# Nanobody mutations against the YcgL domain-containing protein COC09_02890

The target is the YcgL domain-containing protein COC09_02890 from a Gammaproteobacteria bacterium.

Target sequence: MTTQTERTCEIYRCSYKEGMYLYIDKKDKLDDLPDALKKKIGQPELSMTLTITAETKLANANPKAILAALDTQGFYLQMPINPIDYMQEVNEQNYFLGKESG

Starting nanobody, numbered sequentially along the chain: QVQLQESGGGLVQAGGSLRLSCAASGGKVSDYIWGWFRQAPGKEREFVAASAGIRGKTYYADSVRGRFTISRDNAKNTVYLEMNSLKPEDTAVYYCAAVDILTLFSLSPEGYSFWGQGTQVTVSS

Backbone model:
Amino acid sequence: MTTQTERTCEIYRCSYKEGMYLYIDKKDKLDDLPDALKKKIGQPELSMTLTITAETKLANANPKAILAALDTQGFYLQMPINPIDYMQEVNEQNYFLGKESG
Amino acid sequence: QVQLQESGGGLVQAGGSLRLSCAASGGKVSDYIWGWFRQAPGKEREFVAASAGIRGKTYYADSVRGRFTISRDNAKNTVYLEMNSLKPEDTAVYYCAAVDILTLFSLSPEGYSFWGQGTQVTVSS
Repeated sequence: MTTQTERTCEIYRCSYKEGMYLYIDKKDKLDDLPDALKKKIGQPELSMTLTITAETKLANANPKAILAALDTQGFYLQMPINPIDYMQEVNEQNYFLGKESG
Repeated sequence: QVQLQESGGGLVQAGGSLRLSCAASGGKVSDYIWGWFRQAPGKEREFVAASAGIRGKTYYADSVRGRFTISRDNAKNTVYLEMNSLKPEDTAVYYCAAVDILTLFSLSPEGYSFWGQGTQVTVSS
């Protein structure tokens, strides 16, 4: 017996970092998570409940990897792309806009 | 940092049973992935069993499946390896190992950060 073909998941936005999301099976409870994981995610806020299969289309996430992680570790932690690179891109855009107008 | 101490090893006749214990200190059992490994003389350390994830899902090497059971006791902060139907080829030093639960699960020794000192299990024919 291997990875389940579908799971109903709760997806939480995590306050520790913008763009961080926690996926857990709907049957599991946030209060029962290990202390190490609770520290890592900060204050979670439920974003949605979704049934995920290997064919589910997700922005910035691989459904097969999510299902595998839920089967083995019991959670999937989606990390932001790179907040430092994102902030640098925004600052560069603002800098160039200032130069064009000034 | 979690520190690990194995106990429960010894000499046993083939067909017998032993229970190994891995007492943890400086960290909670629930915050780690746990593994048991063994090393016979002249051989590389090999995977025996693991308990991973938030539900403690268990994994076993094919050579021990059905005979060995890994378990965790959060109240005693201890991980166990119950070994039944022991065979001479089970003779080895047994090590418990741990790694942060946030780490990607692995069956190889290099996937684990913390190790006990080992306990000898000898199975006579």

All structures here are computer models, and the effects on binding are predicted from them rather than measured.

## CDR3 and CDR2 at target P34 and D71–Q73

The first mutant, I101V/T103Y in the nanobody's CDR3, is probably a much worse binder than the starting design, which serves as the template. In the template, I101 rests against target P34 and T103 makes a backbone hydrogen bond to target Q73. The mutant has no reliable binding pose. Valine shortens a hydrophobic side chain and tyrosine adds a bulky ring, but the two effects can't be separated here.

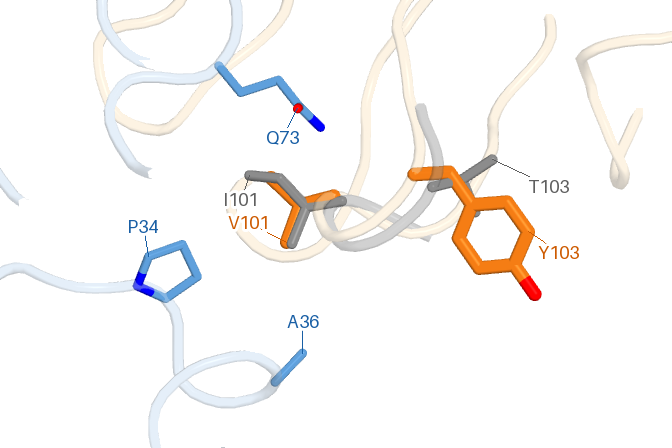
I101V/T103Y overlaid on the template's pose near target P34, A36 and Q73, with old side chains gray, new ones orange and target residues blue. Throughout, dashed lines are the polar contacts of just the one model drawn; only those that persist from model to model count as bonds in the text.

With Y59K, predicted affinity is far lower than the template's. Y59 in CDR2 only grazes target D71 and T72, and a lysine might seem a natural partner for the aspartate, yet the model can't place the mutant with confidence. Such light contacts don't explain the loss. The ring may help support the loop.

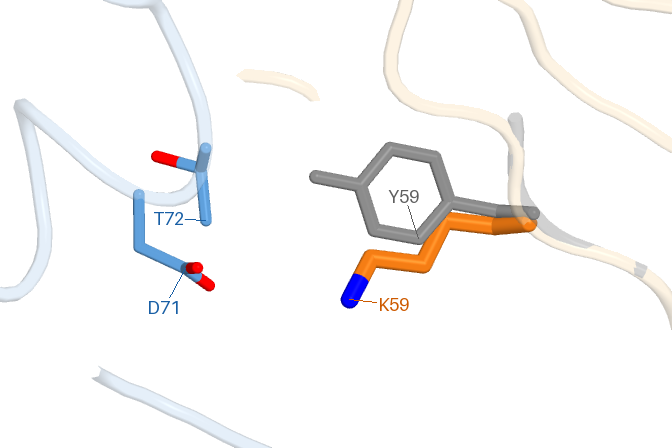
Y59K overlaid on the template's pose, beside target D71 and T72.

G53P underperforms the template by a wide margin in the prediction. G53 in CDR2 just brushes target T72 and Q73, and with proline no dependable complex emerges. Proline restricts the backbone far more than glycine does, so it may distort the neighboring I54, which packs against the target and forms a backbone-to-backbone hydrogen bond with Q73.

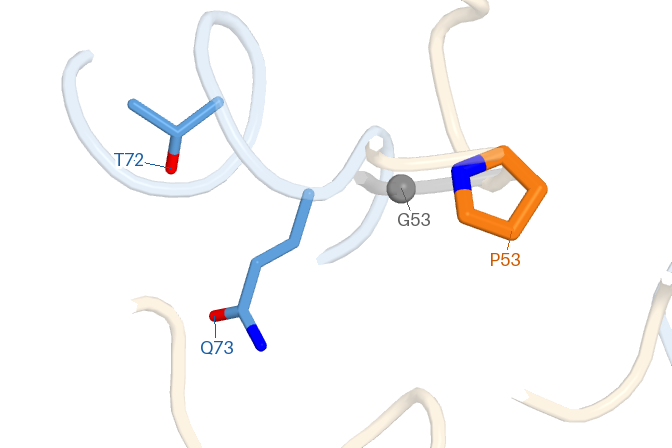
G53P overlaid on the template's pose, next to target T72 and Q73.

Set against the template, I101S shows greatly inferior predicted binding. It replaces the isoleucine lying on target P34 with a small polar residue, and the pose becomes uncertain. A proline ring offers a nonpolar surface that serine is presumably too short and too polar to cover. The starting design remains the template.

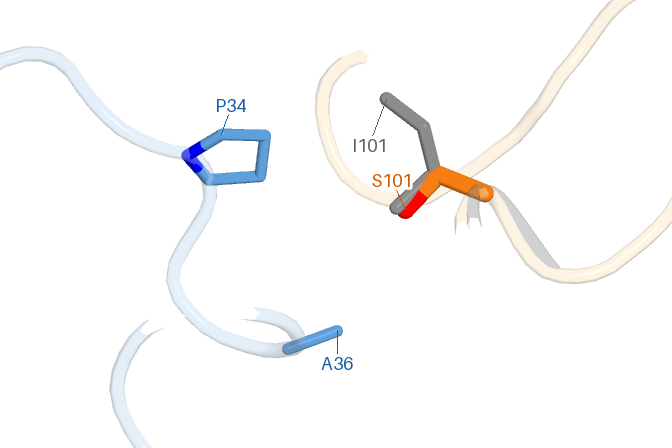
I101S overlaid on the template's pose, near target P34 and A36.

## The loops around target Q73

F105P is probably a better binder, and it becomes the template. F105 in CDR3 has only a glancing contact with target Q73, and the proline has no consistent contact at all. The changes appear next door, where nanobody L102 gains a backbone hydrogen bond to Q73 and L104 now packs against that same residue. My reading is that proline helps by shaping the loop.

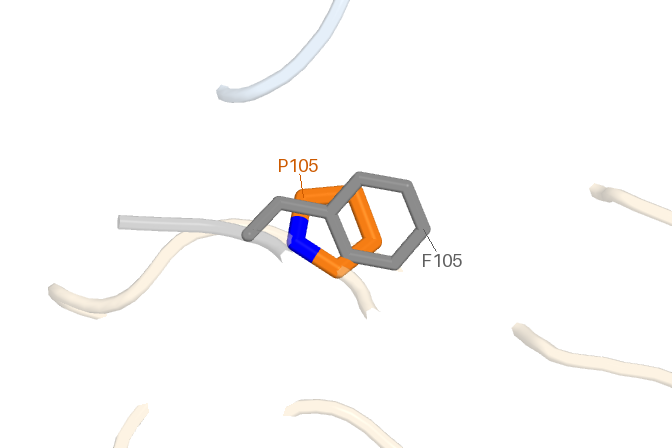
F105P in close-up, with no target residue near enough to be drawn.

For A52S, the computed affinity is lower than the template's. A52 in CDR2 hardly reaches target T72, whereas the serine hydrogen-bonds to target Q73. Nanobody I54 also gains packing on target L33, and the backbone hydrogen bond to Q73 moves from L102 to I101. Even with nanobody D31 no longer close to the like-charged target D35, the exchange is unfavorable. The contacts give no clear reason, though a hydroxyl may suit this spot less than a nonpolar group.

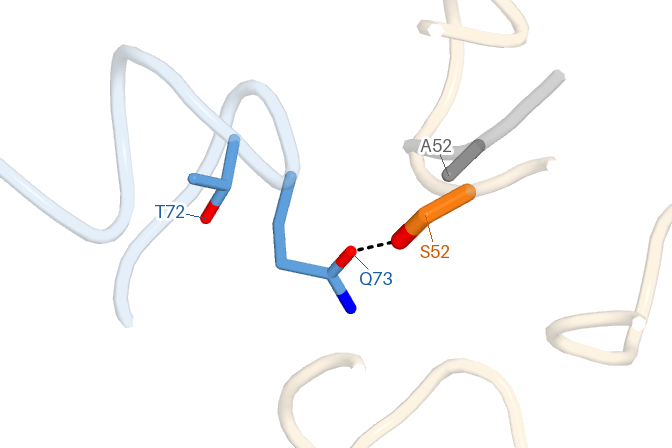
A52S with target T72 and Q73.

## Target D28 and the L37, K40 and F75 patch

R55V is predicted to fall far short of the template. R55 in CDR2 forms a salt bridge with target D28, and the valine mutant has no trustworthy pose. Valine can't offer a charge or a side-chain hydrogen bond to a carboxylate, so the likely cost is leaving D28 without a partner.

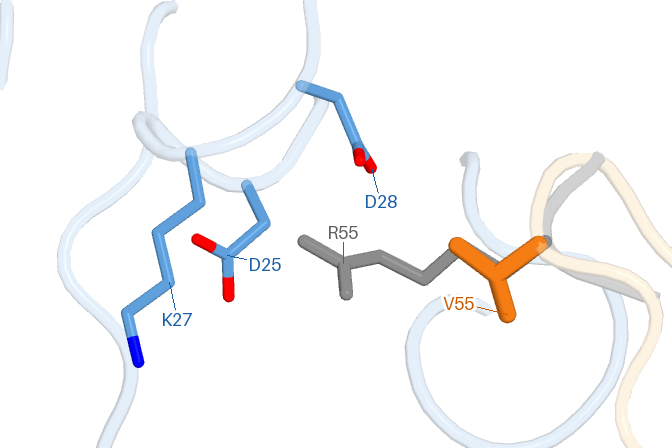
R55V overlaid on the template's pose, near target D25, K27 and D28.

The D31M/L102V mutant comes out greatly inferior in modelled binding, with no settled pose. D31 in CDR1 normally hydrogen-bonds to the backbone of target D35 and A36 and packs on A36, although it sits near the negative charge of D35. L102 in CDR3 lies against target L37, K40 and F75. Methionine gives up the carboxylate and valine has less reach than leucine, so either could be responsible.

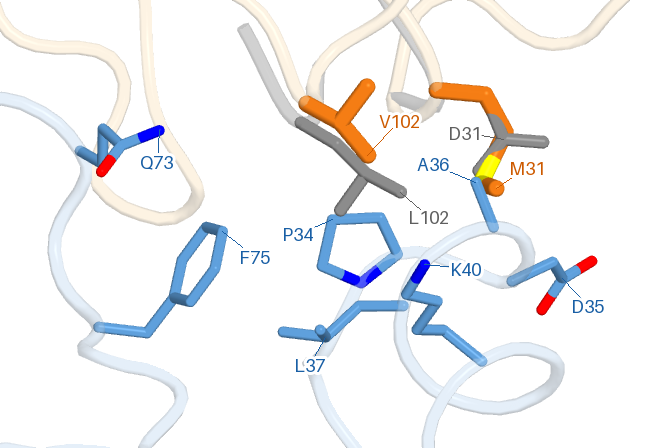
D31M/L102V overlaid on the template's pose, with target P34, D35, A36, L37, K40, Q73 and F75.

L102R is probably a much worse binder. The leucine fits against target L37, F75 and K40, whose side chain is nonpolar for much of its length. With arginine, the model finds no convincing way to dock the nanobody. Putting a long, positively charged residue on a hydrophobic patch beside a lysine plausibly spoils both packing and electrostatics.

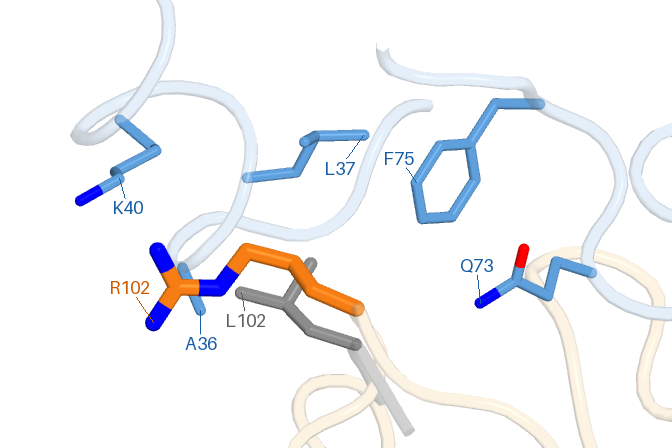
L102R with target A36, L37, K40, Q73 and F75.

With the opposite charge, L102E, predicted affinity is lower than the template's, though the drop is smaller. Glutamate forms a salt bridge with target K40, still packs on K40 and F75, and keeps the backbone hydrogen bond to Q73, but it loses L37. The pose shifts, bringing nanobody I54 onto target L33 and D31 away from the charge of target D35. The salt bridge apparently doesn't repay the lost hydrophobic fit.

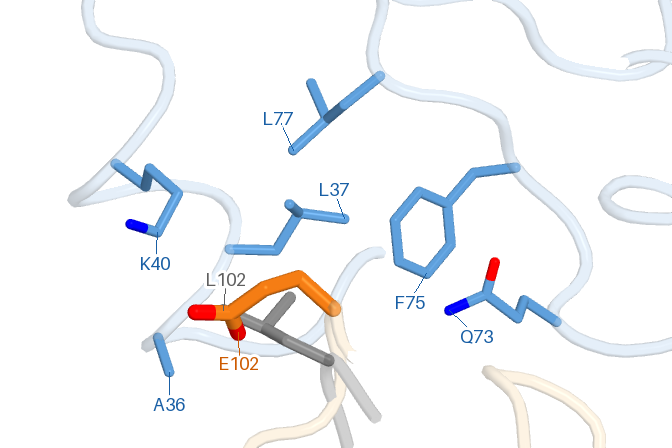
L102E with target A36, L37, K40, Q73, F75 and L77.

R55S badly underperforms the template in the prediction. Once again the arginine that pairs with target D28 is gone, and no reliable pose remains. Serine can donate a hydrogen bond, but it is probably too short to reach the aspartate, so polarity alone seems insufficient. The template still carries only F105P.

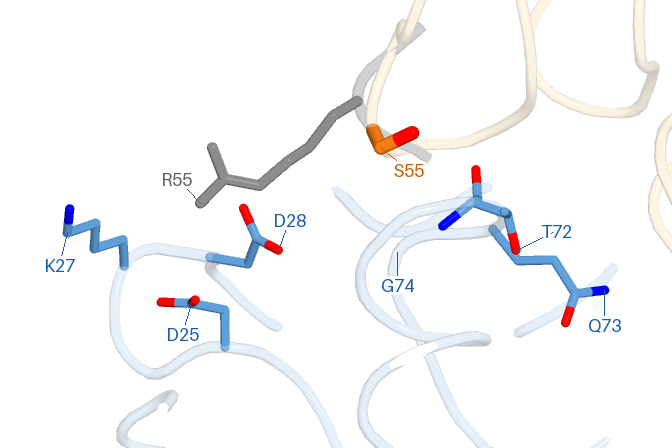
R55S overlaid on the template's pose, with target D25, K27, D28, T72, Q73 and G74.

## CDR2 and CDR3 along target D28, T72 and Q73

Compared with the template, A52I has superior predicted binding and is carried forward. Like the alanine, the isoleucine only skims target T72. CDR3 changes more: P105 now packs on target Q73, while L104 loses that contact and L102 and T103 lose their backbone hydrogen bonds to it. These exchanges don't obviously explain the gain. Given the serine result, a larger nonpolar side chain may help by supporting the loops from within the nanobody.

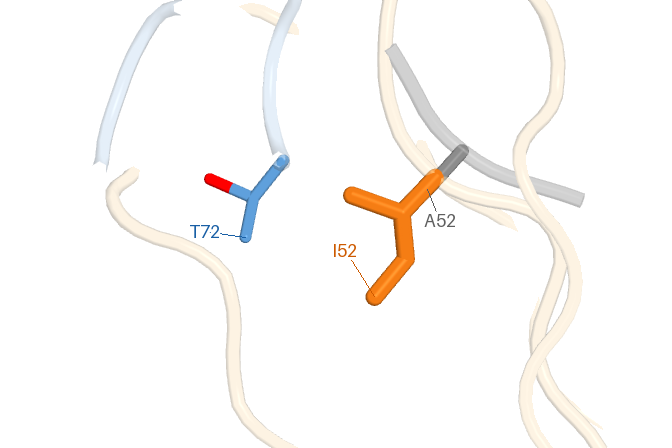
A52I beside target T72.

R55H is probably a better binder, so it joins the template. The arginine forms a salt bridge with target D28, but in this template it also lies close to the positive target R7. Histidine hydrogen-bonds to D28 without that like-charge contact. Together with the valine and serine results, this suggests that position 55 needs a polar group that reaches D28, and that a full positive charge is dispensable.

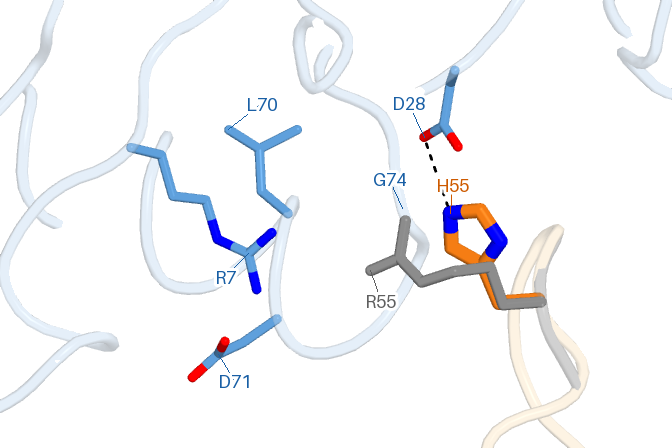
R55H with target R7, D28, L70, D71 and G74.

For T103E, predicted affinity is similar to the template's, and the threonine stays. By now T103 in CDR3 has only marginal contact with target Q73, and the same is true of the glutamate. A side chain so little involved can apparently take on length and charge without much effect.

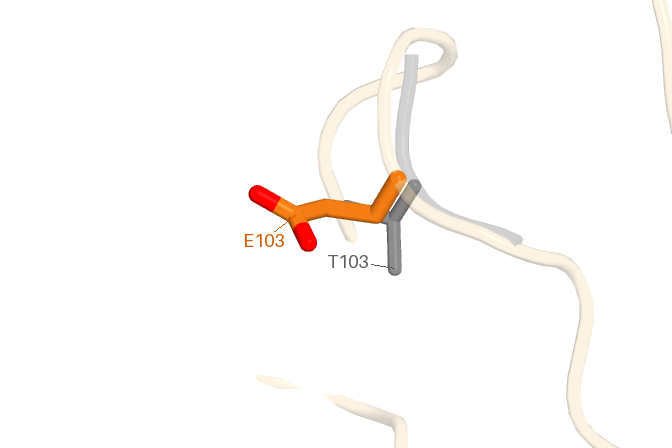
T103E in close-up, with no target residue within drawing range.

## CDR3 and its neighbors at the target surface

L102H is expected to perform far below the template. Leucine's packing against target L37, K40 and F75 gives way to a complex the model can't define. Histidine is flat and polar, and probably a poor match for this largely hydrophobic surface. Unlike glutamate, it can't form a salt bridge with K40 in partial compensation.

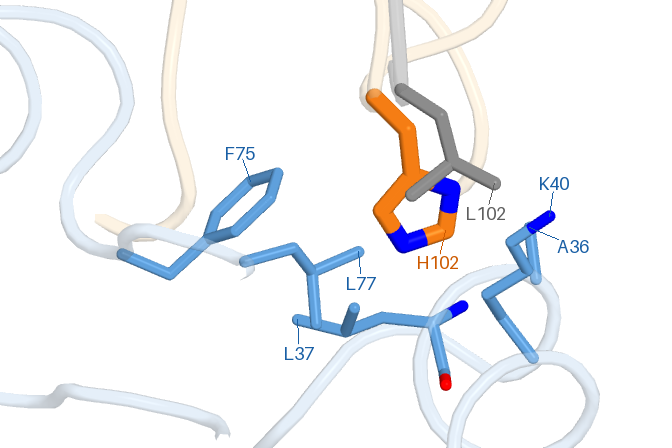
L102H overlaid on the template's pose, with target A36, L37, K40, F75 and L77.

The G53P/P105S mutant is far inferior to the template in computed binding and has no dependable pose. It removes both the glycine bordering target T72 and Q73 and the proline that packs on Q73. G53P alone was already very damaging in the starting design, so this says little about serine at 105.

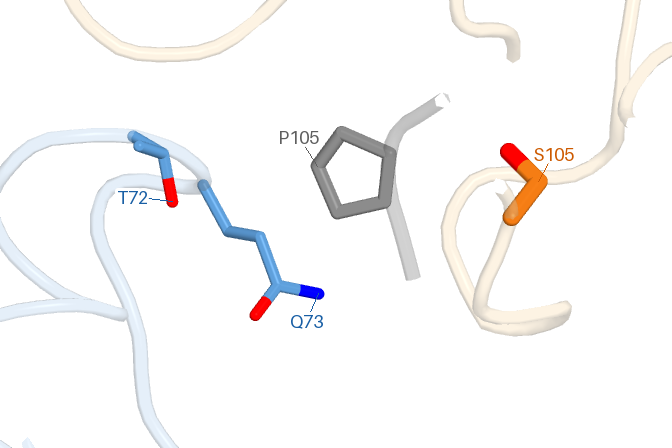
P105S from the double mutant, overlaid on the template's pose near target T72 and Q73.

P105L is probably a much worse binder. The proline's packing on target Q73 is lost and the pose shifts, leaving the leucine in faint contact with target N94, F96, L97 and G98, near the C-terminus. Since proline outdoes both phenylalanine and leucine here, its backbone constraint seems to matter more than hydrophobic bulk.

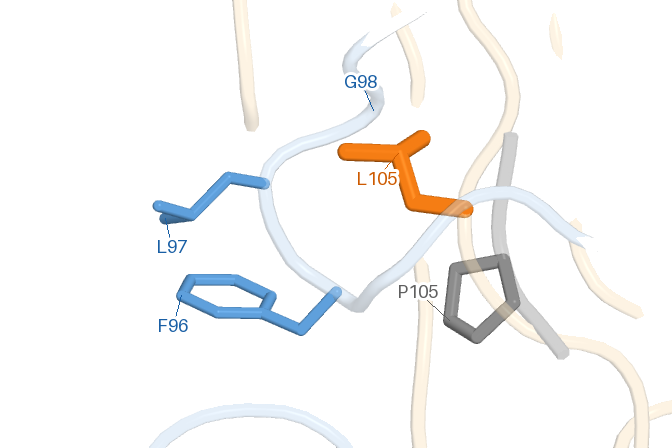
P105L near target F96, L97 and G98, with the template laid onto the mutant's pose.

I33N/D100S gives higher predicted affinity, and both mutations enter the template. Neither position 33 in CDR1 nor position 100 in CDR3 makes lasting contact with the target, before or after, so the contacts don't account for the gain. An indirect effect on loop shape or overall charge is possible, but neither mutation can be credited alone.

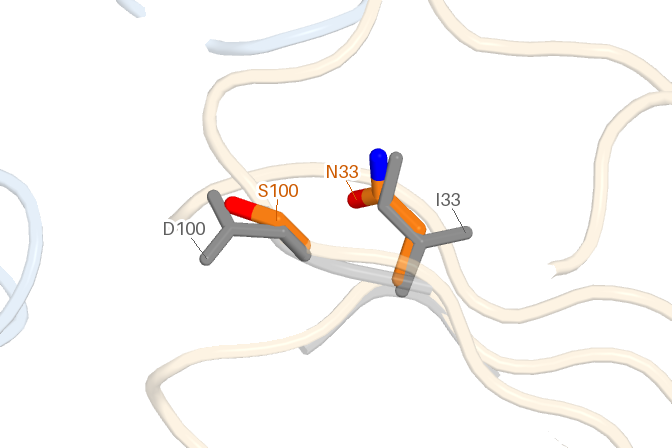
I33N/D100S in close-up, with no target residue close enough to appear.

I101M underperforms the template in the prediction and is not kept. Methionine retains the packing on target P34, extends to F75 and adds a backbone hydrogen bond to Q73. The pose shifts as well: nanobody N33 hydrogen-bonds to Q73, I54 packs on target L33, and K57 packs on target D71 while losing its hydrogen bond to that residue's backbone. The added contacts bring no net benefit, perhaps because compact, branched isoleucine seats the loop better than flexible methionine.

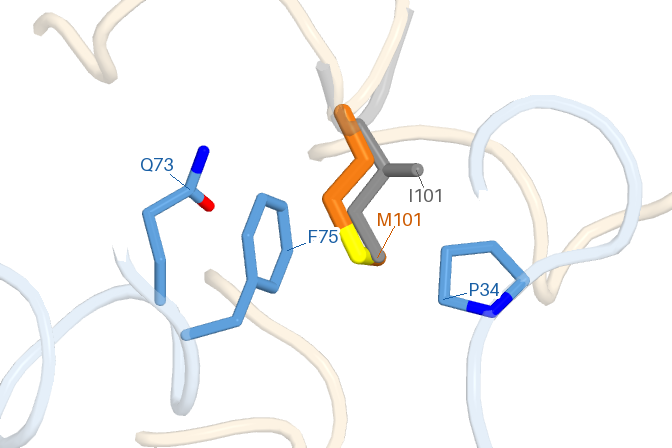
I101M with target P34, Q73 and F75, with the template laid onto the mutant's pose.

## The interface as a whole

The best design is I33N/A52I/R55H/D100S/F105P. It is predicted to bind far better than the starting nanobody, and its modelled interface is well defined.

Its sequence is: QVQLQESGGGLVQAGGSLRLSCAASGGKVSDYNWGWFRQAPGKEREFVAASIGIHGKTYYADSVRGRFTISRDNAKNTVYLEMNSLKPEDTAVYYCAAVSILTLPSLSPEGYSFWGQGTQVTVSS

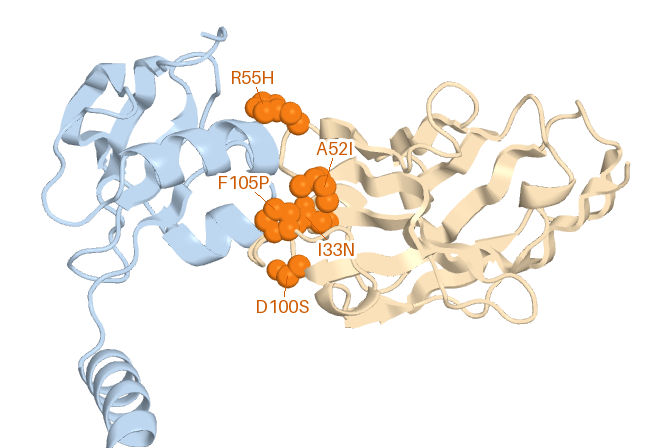
The whole final complex, with the target pale blue, the nanobody pale orange and the side chains that differ from the start as orange spheres.

The predictions favor a hydrophobic center with polar contacts around it. Nanobody I54 covers target P34, G74 and F75 and makes a backbone hydrogen bond with Q73. I101 lies on P34, and L102 on L37 and K40. Isoleucine at 101 and leucine at 102 do better than every replacement tried.

Around that center, nanobody K28 forms a salt bridge with target D35, D31 hydrogen-bonds to the backbone of D35 and A36, and K57 pairs with D71. These look worth keeping, although K28, I54 and K57 are never varied and D31 changes only in a double mutant. Position 55 favors histidine, which reaches target D28 without placing a like charge beside R7.

Residues with little direct contact matter too. The models prefer isoleucine at 52, glycine at 53, tyrosine at 59, proline at 105 against target Q73, and N33 with S100 as a pair, while 103 tolerates glutamate. They disfavor charged or polar residues at 102, serine or methionine at 101, short side chains at 55, serine at 52, proline at 53, lysine at 59 and leucine at 105. A new hydrogen bond or salt bridge is no guarantee of better predicted binding here, especially when the pose shifts with it.